Target: a STAS domain protein from a mine drainage metagenome, with the sequence MDYEIIVDQDSVGTLRCQGRLTLPASGGFATVSDQMKATGCRTWIVDLSGVDFIDSAGMWTLLMMRDVVMQMNGRLTLSGAAGQVAKALRLTRFDDLIGVEP

Starting nanobody, numbered sequentially along the chain: QVQLQESGGGLVQPGGSLRLSCAASGSISSFNATGWYRQTPGNQRELVATILNTSITSYADSLKGRFTISRENAENTVYLQMNSLKPEDTAIYYCKYTGFDRDRPSTSYWGQGTQVTVSS

A model of the two together, with the target as the first chain:
Amino acid sequence: MDYEIIVDQDSVGTLRCQGRLTLPASGGFATVSDQMKATGCRTWIVDLSGVDFIDSAGMWTLLMMRDVVMQMNGRLTLSGAAGQVAKALRLTRFDDLIGVEP
Amino acid sequence: QVQLQESGGGLVQPGGSLRLSCAASGSISSFNATGWYRQTPGNQRELVATILNTSITSYADSLKGRFTISRENAENTVYLQMNSLKPEDTAIYYCKYTGFDRDRPSTSYWGQGTQVTVSS
Repeated sequence: MDYEIIVDQDSVGTLRCQGRLTLPASGGFATVSDQMKATGCRTWIVDLSGVDFIDSAGMWTLLMMRDVVMQMNGRLTLSGAAGQVAKALRLTRFDDLIGVEP
Repeated sequence: QVQLQESGGGLVQPGGSLRLSCAASGSISSFNATGWYRQTPGNQRELVATILNTSITSYADSLKGRFTISRENAENTVYLQMNSLKPEDTAIYYCKYTGFDRDRPSTSYWGQGTQVTVSS
């Protein structure tokens, strides 16, 4: 999974993800976490519009990212999920734990 | 507090099968995840498979379908079915339980590990 971090004028961080969010991709979490902390942002959006597949390891990684932001007294939401990703998030009731935006 | 009980490890010949179990008890979160990890000497623990506690199984795909993770909802028990075992699958297998709450960061617990040995 490739990603980029974008910070806007209101100090809102966006983690834009591309590719597959699966078991090998979860191994890069520590690096992403450190980069998110380094921005100082407490409001985060994970943009999943470029993600075409997610599994349970990918979902677990998203929850760990939520934990990091919560520990900074912030909020993390997901956006842009489509196709298999949107179905997986809906079927697991992911919005019980993380805000999901259209 | 969550307690984990792992079982199902042991000695098996190459090509054989084992099914590991991780039974969780105590203060079980309404949304939780269980992962299986393995560790060989001199290496860090590697993630093998994960499953969420929802009635719908998320994909956990490890190594060409030889391993399959599943859940028994009634007992909060997660299984790792390991087929076509090879000597390189020899490791200590650990389960990790993570409970998620809406209002606070998650809490994780590790099992004590169960040895799997694949040898003739």

Every structure and binding outcome described here was computed, and none was measured in an experiment.

Step 1 looked at S58->T and S106->G in the starting nanobody, the initial reference. In CDR2, S58 rested against target S56, while in CDR3, S106 hydrogen-bonded to target D67 through both backbone and side chain. Predicted call: greatly reduced binding. The variant could not be placed reliably on the target. Glycine removed a hydroxyl and added flexibility, and threonine added a branch, so either could have been responsible.

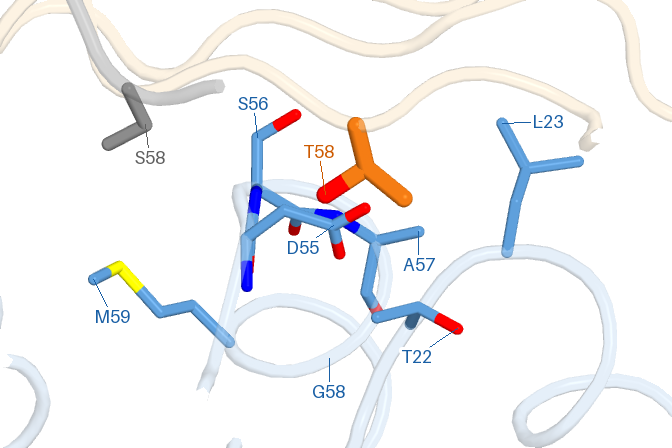
S58->T laid onto the earlier pose near target D55, S56 and A57, with the old side chain gray, the new one orange and target residues blue. The close-ups each come from a single predicted structure, whose polar contacts are dashed; a bond that most other predictions lack is treated as absent in the text.

Step 2 paired T34->V in CDR1 with I56->F in CDR2. T34 grazed target W60, and I56 leaned on target L91. The computed verdict was roughly neutral for binding, so the reference stayed. V34 made no lasting contact, whereas F56 spread across target I54, D55, S56, M59, A88 and T92. There seemed to be room for a ring, but wider contact brought no evident advantage.

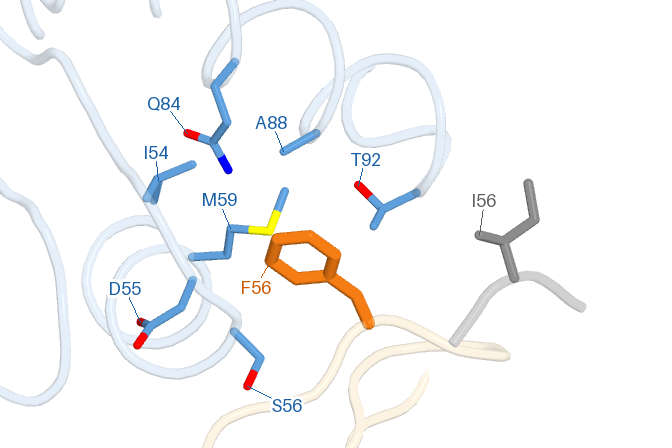
I56->F near target M59, A88 and T92, with the old binder laid onto the new pose.

Step 3 introduced T50->N in CDR2 and F100->Y in CDR3. T50 hydrogen-bonded to target S56 and touched W60; F100 lay against target L63, M64 and L97. Engineered into the reference, the pair was predicted to roughly preserve binding, and was not kept. N50 retained only the W60 contact, and Y100 lost M64. The hydrogen bonds from position 50 appeared dispensable in this setting.

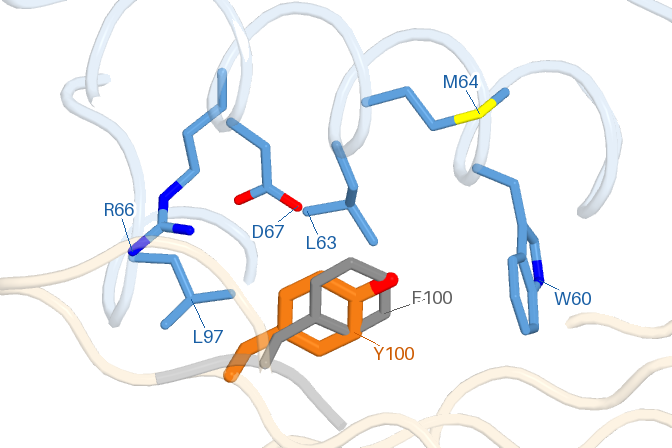
F100->Y beside target L63, M64 and L97.

Step 4 changed T34->E and, in CDR3, R102->F. T34 skimmed target W60, and R102 hydrogen-bonded to the backbone of target D96. The modelled hold on the target was neither clearly tighter nor looser, and the reference stood. E34 remained peripheral, F102 bonded through its backbone to target R66, and binder N53 gained a hydrogen bond to the target T92 backbone. These bonds may have offset the lost one.

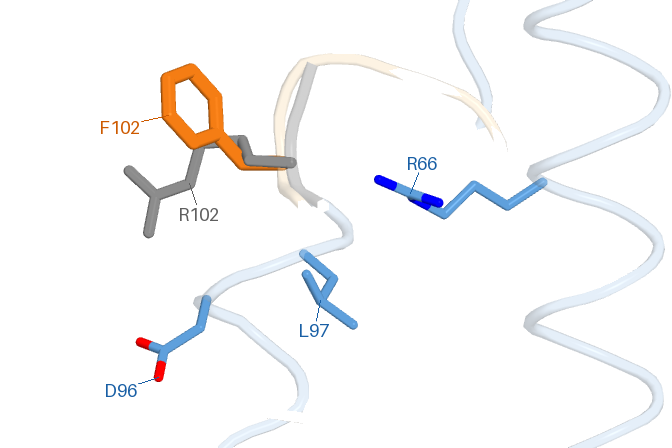
R102->F near target R66, D96 and L97.

Step 5 combined I56->V, shortening the side chain that met target L91, with S106->T, branching the one that bonded to target D67. Computed for this pair: much weaker binding. No dependable pose emerged, although both substitutions were conservative. S106 had also changed in step 1, hinting that its small hydroxyl side chain mattered, but neither step isolated it.

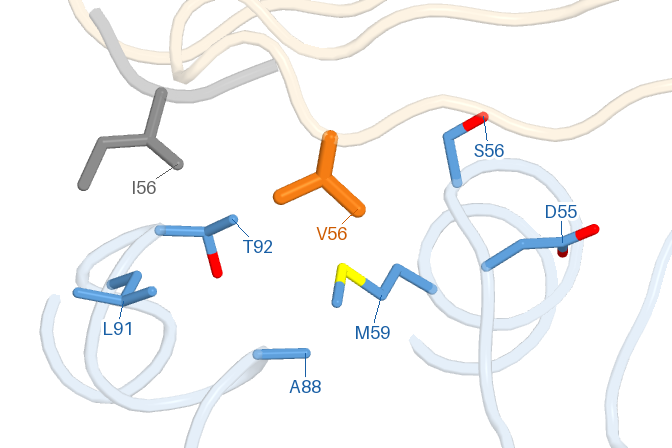
I56->V laid onto the earlier pose near target A88, L91 and T92.

Step 6 made F31->I in CDR1 and S58->F. F31 lay against target F94 and L97, and S58 against target S56. Following these substitutions, the binder was expected to bind more weakly. I31 touched target D96 and L97, and F58 still met S56. However, binder T50 lost its backbone bond to target S56, L52 left target M59, and P105 left target D67. The bulky ring at 58 may have displaced its CDR2 neighbours.

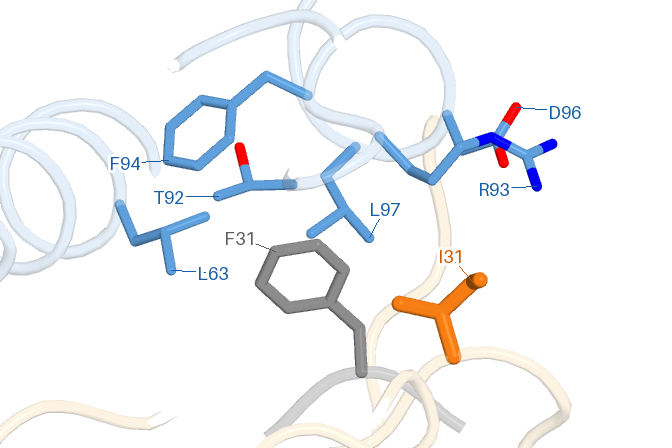
F31->I near target F94, D96 and L97.

Step 7 looked at L52->K in CDR2 and R104->H in CDR3. L52 sat against target M59, while R104 only brushed target R66 and M70. Predicted call: sharply reduced binding. The model found no convincing placement. Lysine was the likelier cause, since putting a charge against a nonpolar methionine costs it favorable contact with water.

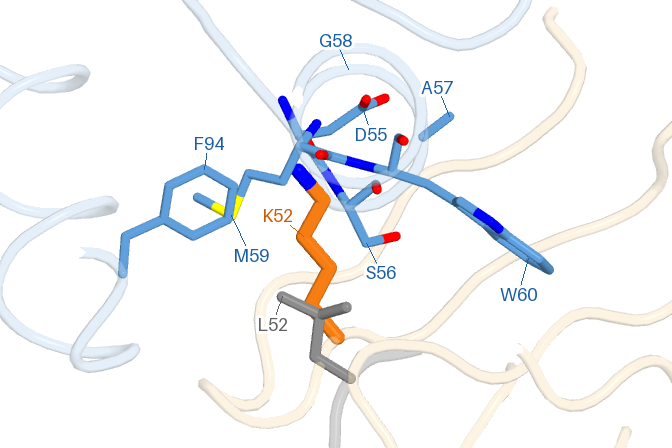
L52->K laid onto the earlier pose near target S56, M59 and W60.

Step 8 paired T54->S in CDR2 with R104->H. T54 contacted target T92, and R104 lay at the fringe of target R66 and M70. The computed verdict was about neutral for binding, leaving the reference in place. S54 lost steady contact, H104 formed a backbone hydrogen bond to target R66, and binder N53 bonded to the target T92 backbone. Tolerance of histidine here strengthened the case against K52 in step 7.

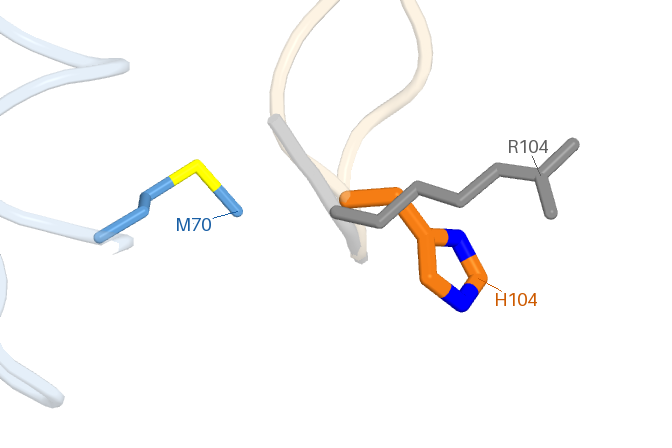
R104->H beside target M70.

Step 9 introduced A33->H and G35->Y in CDR1. A33 rested on target W60, which G35 scarcely reached. Engineered into the reference, these substitutions loosened predicted binding severely. The complex had no trustworthy pose. Replacing two tiny residues with rings probably crowded the tryptophan or disturbed the nanobody's own packing.

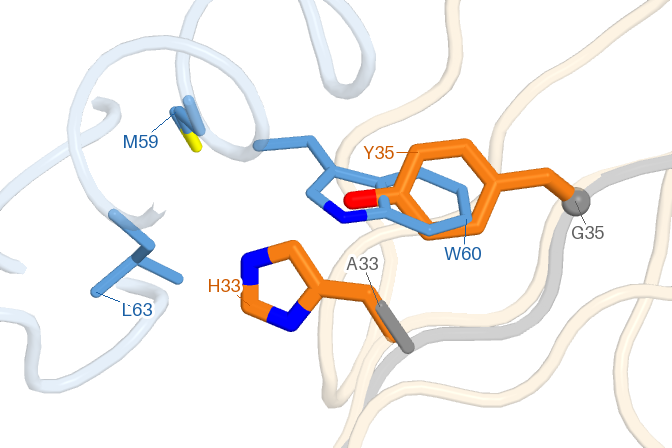
A33->H and G35->Y laid onto the earlier pose near target M59, W60 and L63.

Step 10 changed F31->L and, in CDR2, Y59->M. F31 contacted target F94 and L97; Y59 grazed target D55 and S56. The modelled hold was essentially unchanged, so neither was adopted. L31 kept only L97, and the new methionine brushed target L23. Binder T57 and S58 gained hydrogen bonds to target S56, and F100 reached target W60. An aromatic ring at 31 did not seem essential.

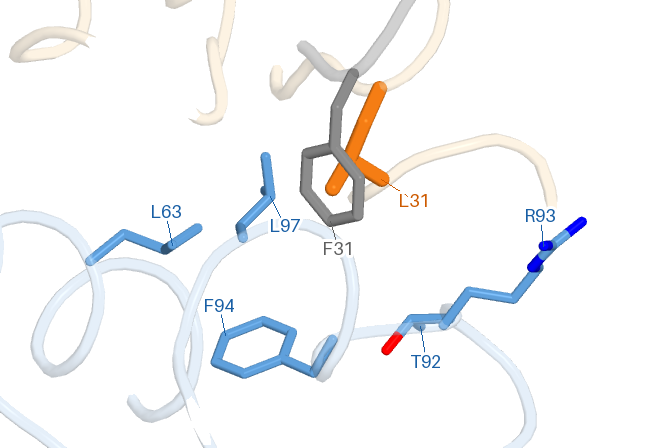
F31->L near target F94 and L97.

Step 11 combined A33->I and L52->I, where the old side chains met target W60 and M59, respectively. Computed for this pair: tighter binding, making it the new reference. I33 stayed on target W60, while I52 touched target S56, M59 and T92. Binder F31 gained target L63, and T57 formed a backbone-to-backbone hydrogen bond with target S56. The branched aliphatic side chains plausibly fitted this largely nonpolar helical surface more snugly, though their contributions could not be separated.

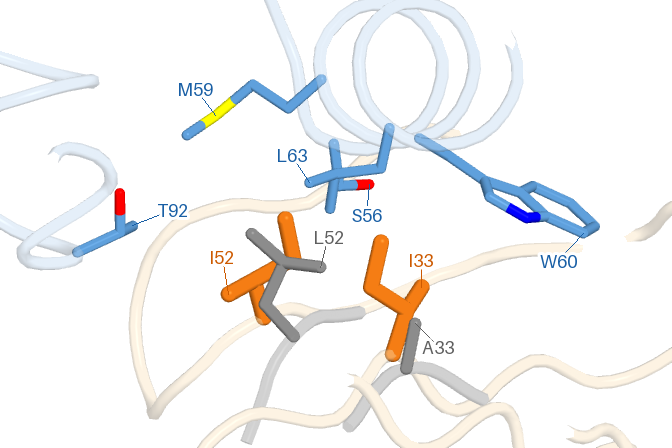
L52->I and A33->I against target S56, M59, W60 and T92.

Step 12 made F31->W, I52->Y and S106->R. In the reference, F31 touched target L63, T92, F94 and L97; I52 touched target S56, M59 and T92; and S106 bonded to target D67. Following these substitutions, the binder was expected to bind far more weakly. Its position became uncertain. Each enlarged a residue already in contact, so crowding was plausible, even though arginine could in principle have paired with the aspartate.

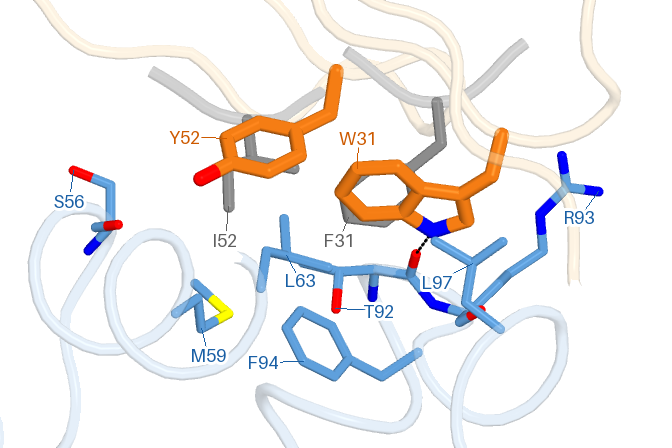
F31->W and I52->Y near target M59, L63, T92 and F94.

Step 13 looked at F100->Y and R102->Y. F100 contacted target L63 and L97, and R102 bonded to the target D96 backbone. Predicted call: reduced binding. Y100 kept those contacts, while Y102 made a backbone bond to target R66 instead. In CDR2, T57 lost its bond to target S56, and S58 lost target A57. Similar substitutions had been tolerated in steps 3 and 4, so the cost may have depended on their combination or on the newer reference.

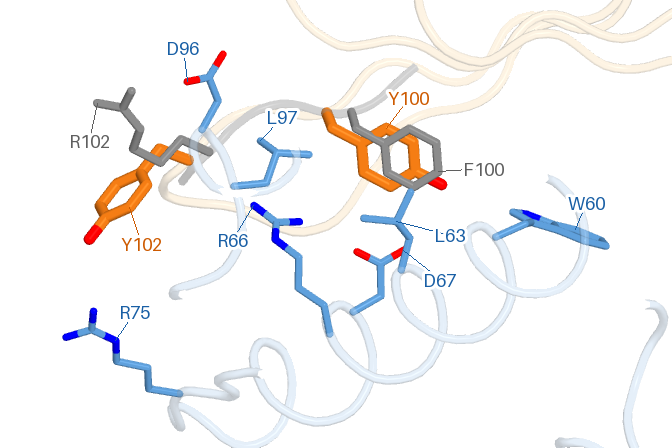
F100->Y and R102->Y near target L63, R66, D96 and L97.

Step 14 grouped I51->L and S58->L in CDR2 with T98->S in CDR3. I51 and T98 lightly touched target S56 and W60, respectively. S58 now hydrogen-bonded to target D55 and S56 and contacted A57. The computed verdict was destabilizing for binding. L51 and S98 made no steady contact, and L58 met target S56, A57 and W60 without those hydrogen bonds. Binder F31 lost target L63 and T92, and framework Y37 lost target W60. As in step 6, position 58 seemed ill suited to hydrophobic bulk.

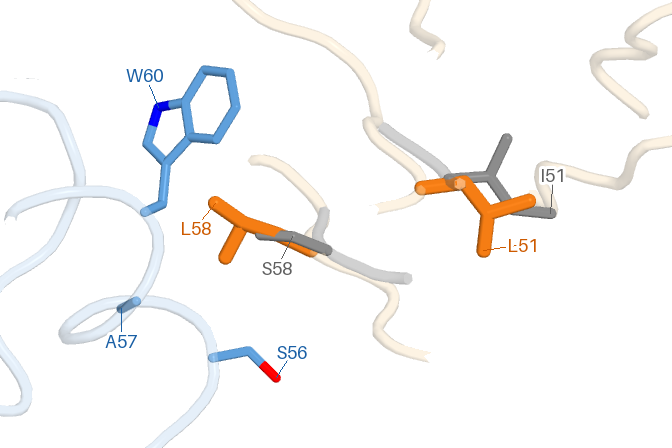
S58->L and I51->L near target S56, A57 and W60, with the old binder laid onto the new pose.

Step 15 introduced S30->R and F31->I in CDR1. S30 had no stable target contact, while F31 touched target L63, T92, F94 and L97. Engineered into the reference, the pair tightened predicted binding and was carried forward. R30 formed a salt bridge with target D96 and lay against target R93 despite their like charges. I31 kept only L97. Binder I56 gained target M59 and A88, although I52 lost M59, and Y37 and T50 lost target W60. The salt bridge was a plausible source of the gain, but was not tested alone.

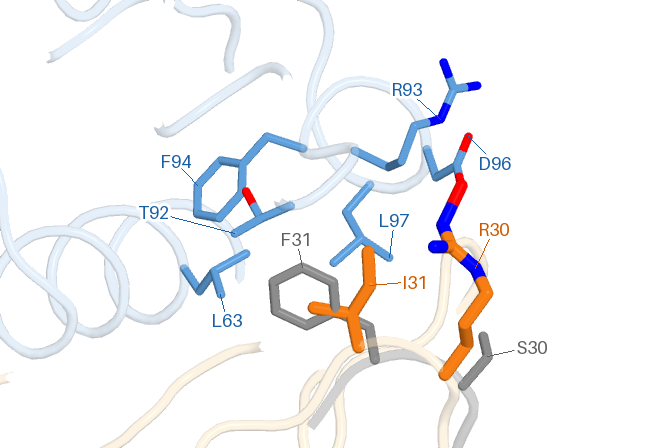
F31->I and S30->R near target R93, D96 and L97.

Step 16 changed I51->R, N53->L and F100->Y. I51 grazed target S56, N53 in CDR2 hydrogen-bonded to the target L91 backbone, and F100 met target L63, M64 and L97. The modelled hold was much looser. The pose shifted, R51 and L53 had no lasting contact, and Y100 lost M64. Binder R30 gained bonds to the target T92 and R93 backbones, but T50, I52 and I56 all lost contacts. Leucine's side chain could not replace asparagine's hydrogen bonding, and arginine may have unsettled CDR2.

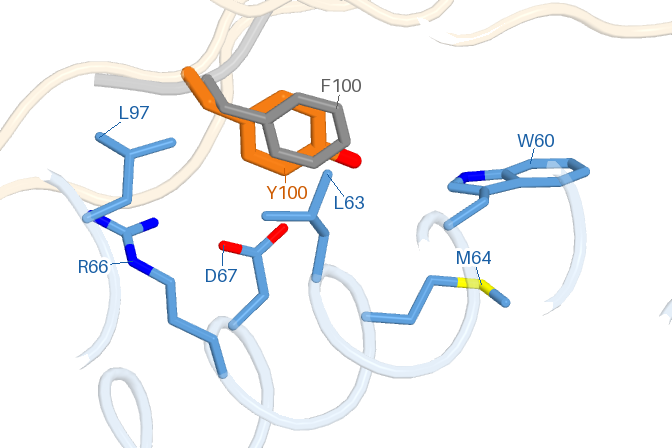
F100->Y near target L63, M64 and L97.

Step 17 combined I51->K, at a residue skimming target S56, with P105->I, at a CDR3 residue resting on target D67 and M70. Computed for this pair: far weaker binding. K51 stayed marginal, and I105 touched target D67 and Q71. Binder I52 regained target M59, but R30 lost target R93, N53 its bond to target L91, and I56 its contact with target D55. I51 perhaps supported CDR2 from within, while proline may have held CDR3 in shape.

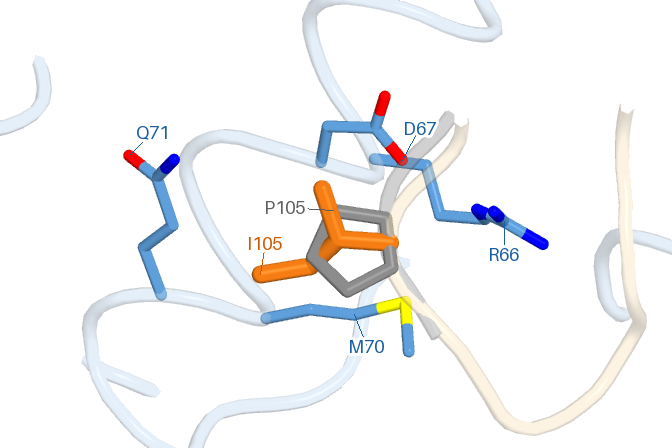
P105->I near target D67, M70 and Q71.

Step 18 made K96->M, R104->W and P105->T in CDR3. K96 brushed target W60, R104 had a backbone bond to target R66, and P105 met target D67 and M70. Following these substitutions, the binder was expected to bind much more weakly. M96 remained peripheral, and W104 kept the bond while contacting target R66, D96 and L97. T105 only grazed target R66, binder R102 lost target D96, and T57 lost its bond to target S56. The tryptophan may have displaced R102, and losing proline was again suspect.

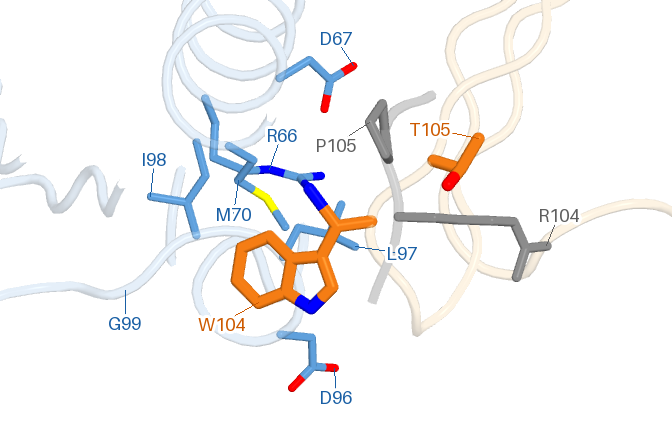
R104->W and P105->T near target R66, D67, M70 and D96.

Step 19 looked at T50->S, F100->W and D101->P. T50 hydrogen-bonded to target S56, F100 contacted target L63, M64 and L97, and D101 in CDR3 bonded through its backbone to target R66. Predicted call: enhanced binding, and the variant became the reference. S50 and P101 preserved those bonds. W100 retained the nonpolar contacts, added target W60, and hydrogen-bonded to target D67 and the L63 backbone. Binder R30 gained a bond to the target R93 backbone, I31 reached target L63, and R102 bonded to target R66, although R102 no longer lay against target D96, nor S58 against target A57. The indole probably suited this partly polar site, and proline may have stiffened the loop, but neither was isolated.

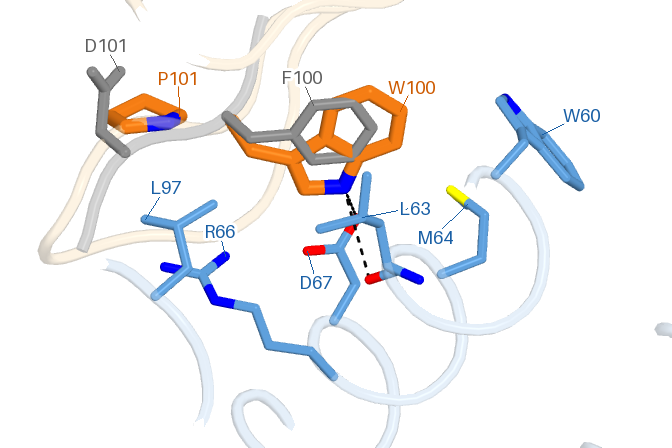
F100->W and D101->P near target W60, L63, R66 and D67.

This was the best design overall, with a confidently modelled interface and predicted binding far better than at the start. It carried S30->R, F31->I, A33->I, T50->S, L52->I, F100->W and D101->P.

Final sequence: QVQLQESGGGLVQPGGSLRLSCAASGSISRINITGWYRQTPGNQRELVASIINTSITSYADSLKGRFTISRENAENTVYLQMNSLKPEDTAIYYCKYTGWPRDRPSTSYWGQGTQVTVSS

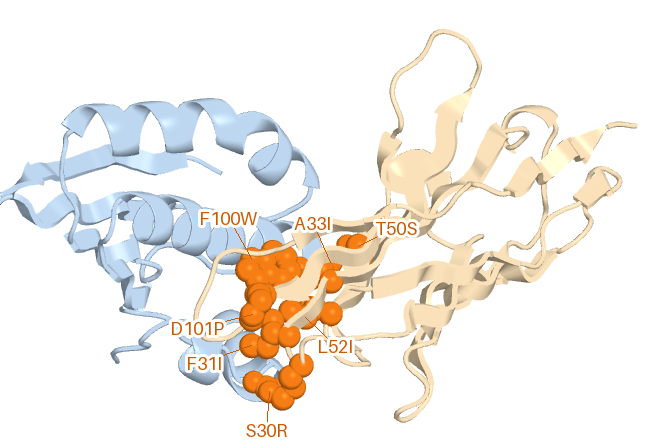
The whole final complex, with the target pale blue, the binder pale orange and side chains that differ from the start as orange spheres.

The predictions favored close nonpolar coverage of the target's helices. Binder I31 met target L63 and L97, I33 met W60, I52 met S56 and T92, I56 met M59 and A88, and framework L47 met L23. At binder position 100, they favored tryptophan, offering both a broad ring and a hydrogen-bond donor.

Around this core, the preferred design was polar. Binder S50, T57 and S58 bonded to target S56, with S58 also reaching D55. Binder N53 bonded to the target L91 backbone, and R30 paired with target D96. In CDR3, the backbones of residues 101, 102 and 104 held target R66, while P105 and S106 engaged target D67.

The predictions disfavored variants with rings at both binder positions 33 and 35, lysine or tyrosine at 52, larger residues at 58, or replacements of I51, N53, P105 or S106. Because substitutions always came in groups, these remained cautions about individual positions. Overall, the computed results favored added contact that kept the hydrogen-bonded grip on target S56, R66 and D67 intact.